Target, a VOC domain-containing protein from unclassified Candidatus Heimdallarchaeota: MVNTLAHLAIVVSNIDNAKSFFELLSGNQATEPHLVESQKVNTSFVTIGSTNIELLEPYGTDTPISKFIANRGGGIHHICIESDEFDNMIKNITDTGVRTLGEPSIGAKGKRIIFFHPKDTFNVLVELEEA

Starting minibinder: EMSLREMYEKVSDIHGERFFELWSEYLEALSRGGSEEELERIFERMLELTEFFKEFQEFFEELMS

The binder lays two helices across the target. Helix 1 runs past target Ser38, Gln39, Pro64, Phe68, Asn71 and His77, while helix 2 meets target Leu101, Pro104 to Ile106, and His117 to Lys119. All structures and binding effects here are computed predictions, not experimental findings.

## Mutant 1

Is the mutant combining phenylalanine 19 to methionine, phenylalanine 20 to asparagine, tryptophan 23 to leucine and glutamate 28 to arginine an improvement or a regression?

Result: A large predicted regression, with no reliable pose. The original aromatics cover target Leu101, Phe115, His77 and Leu125. Stripping that cover may be costly, but no substitution can be singled out.

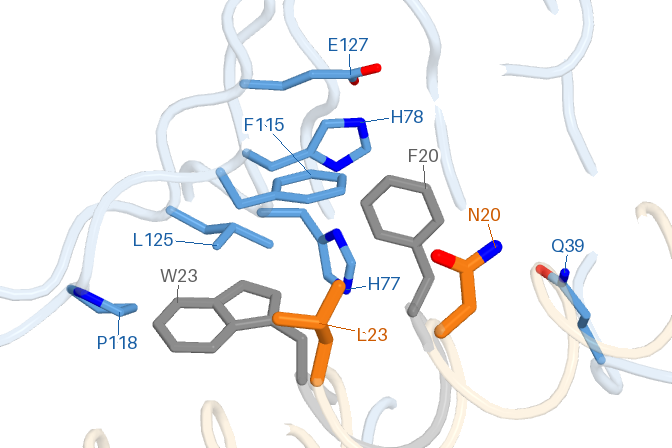
Phenylalanine 20 to asparagine and tryptophan 23 to leucine, overlaid on the earlier pose near target His77 and Phe115, with old side chains gray, new ones orange and target residues blue. These views use one predicted model apiece and draw its polar contacts as dashes; the discussion ignores those that don't recur across predictions.

## Mutant 2

How does arginine 32 to aspartate affect binding?

Result: Negligibly, most likely. Arg32 only grazes target Asn71. Aspartate hydrogen-bonds to it, but binder Ser31 loses its own bond there, suggesting an even trade. The starting sequence remains the working design.

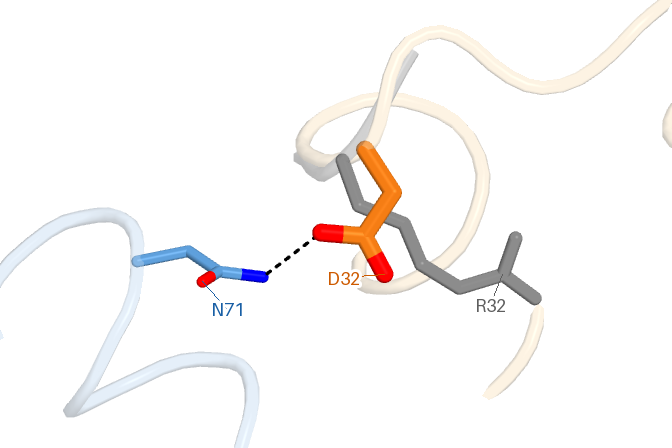
Arginine 32 to aspartate beside target Asn71.

## Mutant 3

Is it neutral to combine phenylalanine 20 to serine, tryptophan 23 to leucine, phenylalanine 43 to tyrosine and methionine 46 to glutamate?

Result: No, it is predicted to be highly detrimental, leaving no credible pose. The aromatics facing target His77 and Leu125 are again removed, and a charge arrives near the hydrophobic target Leu101. Either could contribute.

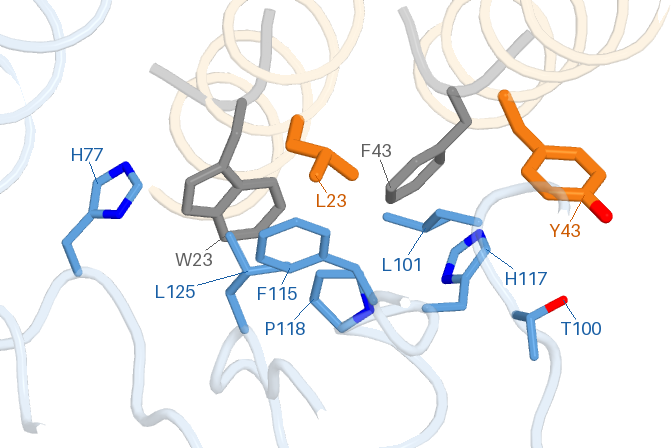
Tryptophan 23 to leucine and phenylalanine 43 to tyrosine near target His77, His117 and Pro118.

## Mutant 4

How does binding shift, if at all, with threonine 50 to methionine?

Result: Predicted binding shifts upward. Thr50, in helix 2, hardly reaches target Leu101. Methionine packs against Leu101 and Phe115, and binder Met46 also settles onto Leu101. The longer, nonpolar side chain apparently fills out this hydrophobic patch. This becomes the working design.

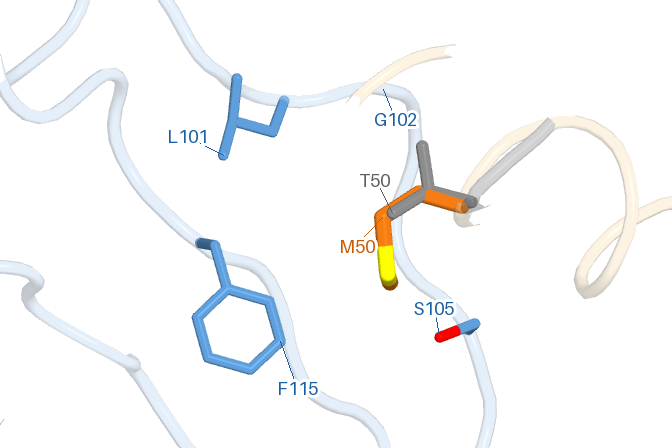
Threonine 50 to methionine beside target Leu101 and Phe115.

## Mutant 5

What is the likely effect of serine 31 to alanine?

Result: Likely no real change. Without the hydroxyl, the hydrogen bond to target Asn71 goes, as does contact with Phe68. Alanine still rests against target Asn71 and Arg72, which may suffice here. Ser31 stays.

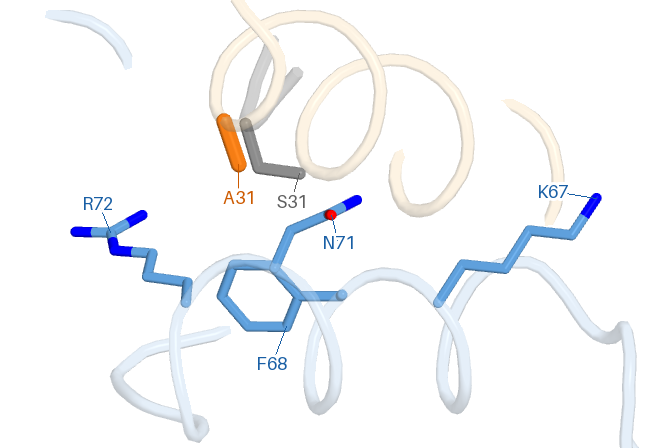
Serine 31 to alanine among target Phe68, Asn71 and Arg72.

## Mutant 6

Would the arginine 32 to glutamine mutant be preferred over the working design?

Result: No, the working design is predicted to bind better. Both side chains merely brush target Asn71, so the contacts do not explain the loss.

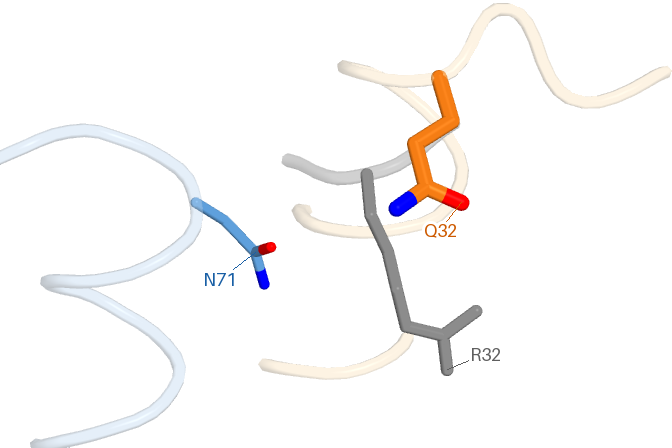
Arginine 32 to glutamine near target Asn71.

## Mutant 7

Is leucine 27 to phenylalanine an improvement or a regression?

Result: A large predicted regression, without a dependable pose. Leu27, in helix 1, fits against target Phe68 and His77. Phenylalanine is also hydrophobic, so its bulkier, rigid ring may simply not fit.

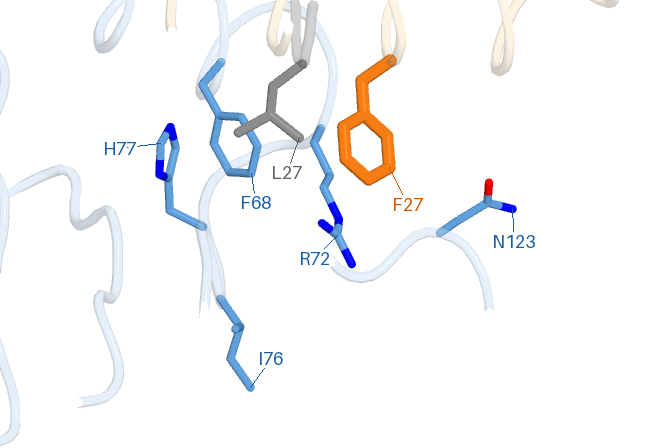
Leucine 27 to phenylalanine near target Phe68 and His77.

## Mutant 8

How does phenylalanine 53 to aspartate affect binding?

Result: Negatively, most likely. Phe53 lightly touches target Ser105 and Ile106, whereas aspartate grazes only Ile106, and binder Met46 loses its packing on target Leu101. A charge here may unsettle helix 2, which aspartate is also poor at supporting.

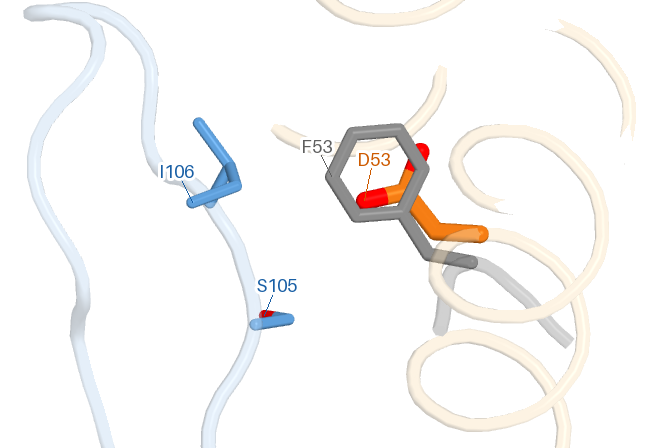
Phenylalanine 53 to aspartate near target Ser105 and Ile106.

## Mutant 9

Is it neutral to combine phenylalanine 20 to tyrosine, leucine 27 to histidine, glutamate 28 to aspartate and glutamine 57 to arginine?

Result: No, the predicted harm is severe, and the pose is uncertain. Two hydrophobic residues facing target His77 become more polar, the side chain reaching target Lys67 shortens, and the glutamine bonded to the target Ile106 backbone goes. Their effects cannot be separated.

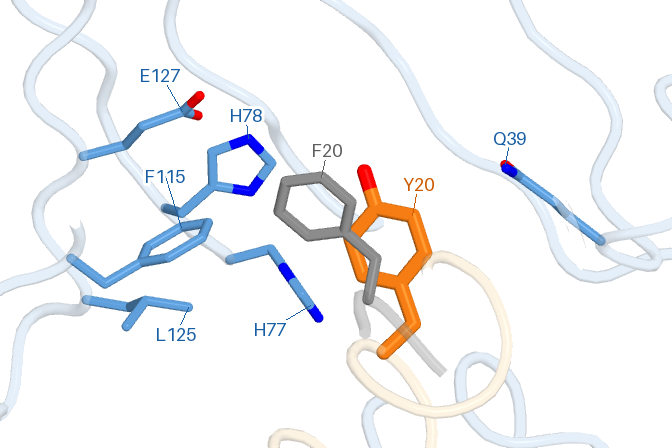
Phenylalanine 20 to tyrosine near target His77, His78 and Phe115.

## Mutant 10

How does binding shift, if at all, with glutamate 28 to methionine?

Result: Predicted binding falls sharply, and no convincing pose emerges. Glu28 lies against target Pro64 and Lys67. Its negative charge plausibly complements the lysine, something methionine cannot do.

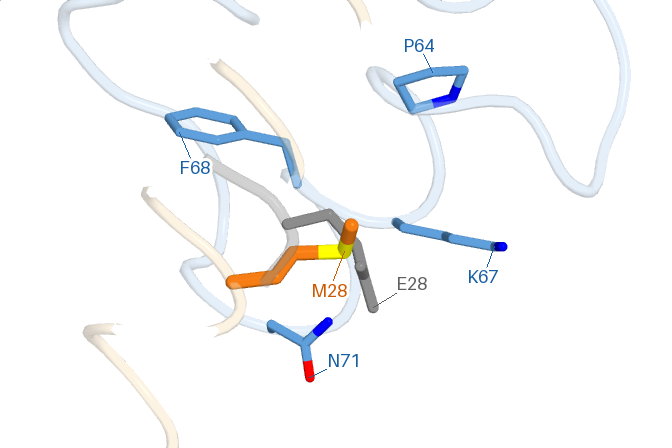
Glutamate 28 to methionine near target Pro64 and Lys67.

## Mutant 11

What is the likely effect of glutamate 25 to aspartate?

Result: Likely little change. The shorter side chain loses target Pro64, but binder Glu17 picks up that contact and binder Asp13 hydrogen-bonds to target Ser38 and Gln39, perhaps compensating. Glu25 stays.

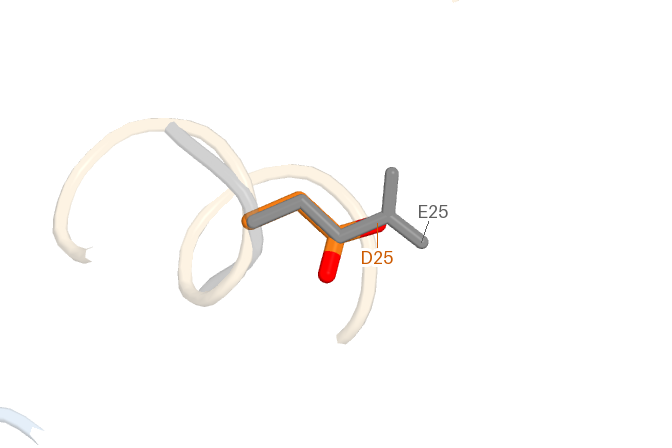
Glutamate 25 to aspartate, with the old binder overlaid on the new pose and no target residue close enough to draw.

## Mutant 12

Would the phenylalanine 43 to tryptophan mutant be preferred over the working design?

Result: Yes, it is predicted to bind better and becomes the working design. Phe43 packs against target His117, Pro118 and Lys119, while tryptophan keeps only His117, so the contacts leave the gain unexplained.

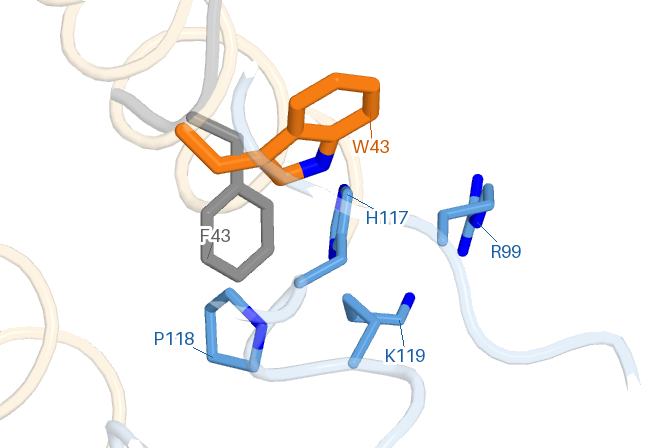
Phenylalanine 43 to tryptophan near target His117, Pro118 and Lys119.

## Mutant 13

With Trp43 in place, is serine 31 to alanine an improvement or a regression?

Result: A large predicted regression. This time alanine loses target Asn71 altogether and touches only Phe68. In mutant 5 it kept Asn71 and Arg72, which may account for the difference. A substitution tolerated in one design can be costly in the next.

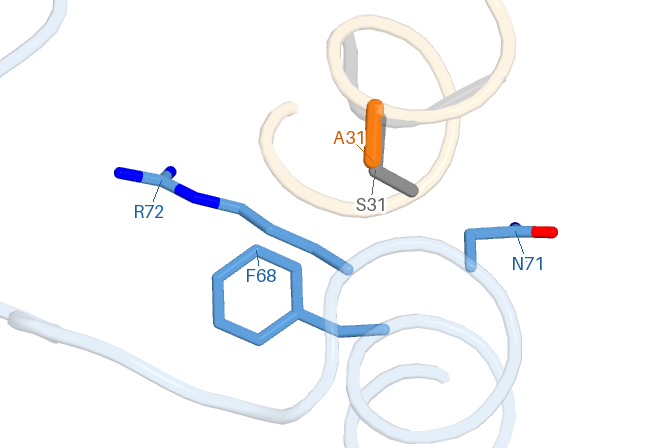
Serine 31 to alanine beside target Phe68, Asn71 and Arg72.

## Mutant 14

How is binding affected by combining glycine 16 to asparagine, glutamate 17 to aspartate, tryptophan 23 to asparagine and tryptophan 43 to glutamate?

Result: Positively, most likely, and all four enter the working design. Asn23 keeps tryptophan's hydrogen bond to the target His77 backbone and adds one to its side chain, while giving up Pro118 and Val124. Glu43 packs along target His117 to Lys119 and bonds to the Lys119 backbone. Asp17 hydrogen-bonds to target Ser38 and Gln39, and Asn16, like glycine, only skims Gln39.

Binder Phe20 also trades target His78, Phe115 and Leu125 for Gln39, Val41 and Leu56. Well-placed polar groups seem able to replace bulky rings, though the credit belongs to the set.

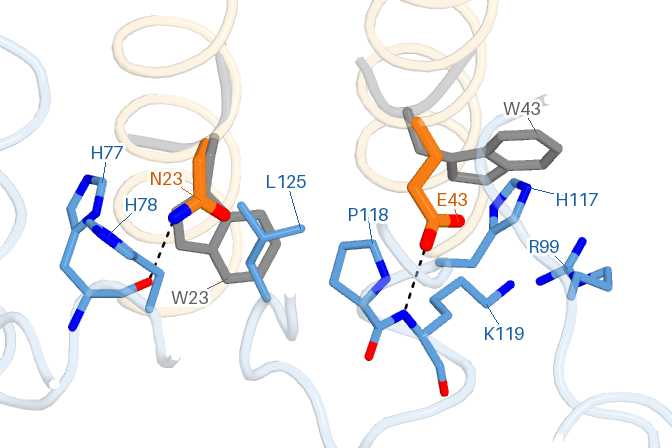
Tryptophan 23 to asparagine and tryptophan 43 to glutamate near target His77, His117 and Lys119.

## Mutant 15

Is asparagine 23 to methionine a neutral change?

Result: No, it is predicted to be detrimental. Methionine packs against target His77, His78 and Leu125 but forfeits the hydrogen bonds to His77, and binder Phe19 and Met46 lose target Leu125. This position appears to need a hydrogen-bonding group, which tryptophan and asparagine have and methionine and leucine lack.

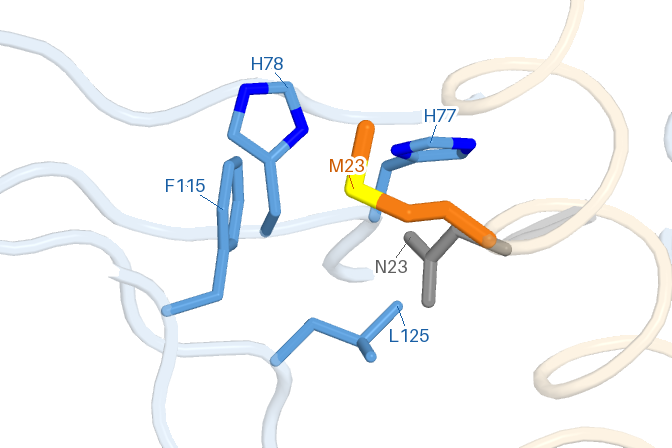
Asparagine 23 to methionine near target His77, His78 and Leu125.

## Mutant 16

How does binding shift, if at all, with lysine 54 to asparagine?

Result: Predicted binding holds about level. Both residues hydrogen-bond to the target Pro104 backbone, and asparagine's added contact with Glu103 brings no evident benefit. Lys54 stays.

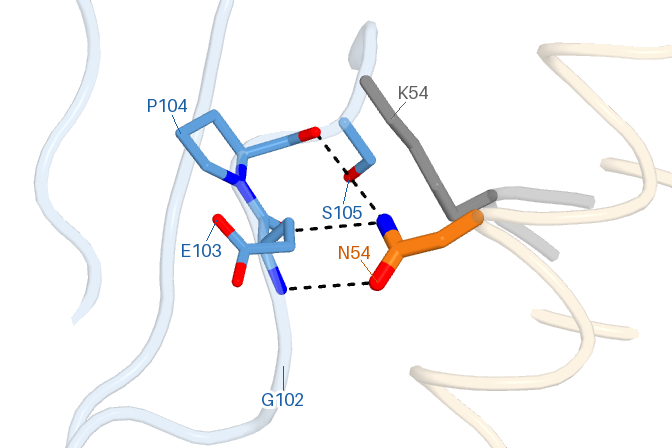
Lysine 54 to asparagine beside target Glu103 and Pro104.

## What this target wants

The best design is mutant 14, which carries Asn16, Asp17, Asn23, Glu43 and Met50. It has a confidently modelled interface and is predicted to bind far better than the start.

Final sequence: EMSLREMYEKVSDIHNDRFFELNSEYLEALSRGGSEEELERIEERMLELMEFFKEFQEFFEELMS

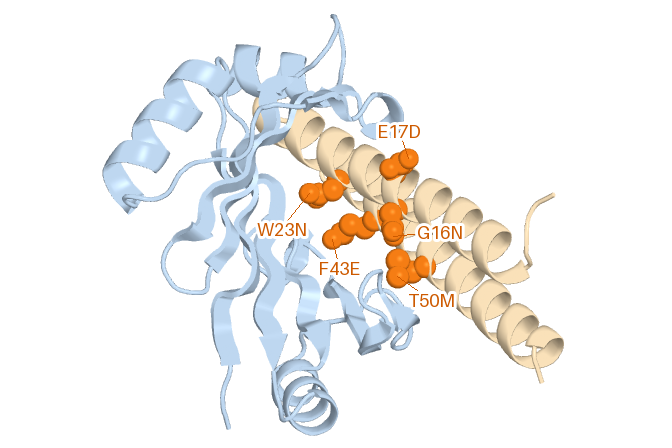
The final complex, with the target pale blue, the binder pale orange and side chains that differ from the start as orange spheres.

The predictions favor a hydrophobic center. Binder Phe19, Met46, Leu47 and Met50 cover the target's Leu101, Phe115 and Leu125 patch, where methionine at 50 outdoes threonine. Binder Phe20 and Leu27 pack against target His77.

Around this center, they favor precisely placed polar groups: a hydrogen-bonding residue at 23 for target His77, serine at 31 for Asn71 and glutamate at 28 beside Lys67. Asp17, facing target Ser38 and Gln39, and Glu43, facing Lys119, are supported only as part of a set. Positions 25 and 54 tolerate the shorter polar residues tried.

The predictions argue against phenylalanine at 27, methionine at 23 or 28, glutamine at 32 and aspartate at 53. Alanine at 31 is risky, and every combination that replaces Phe20 fares badly, although that position is never tested alone.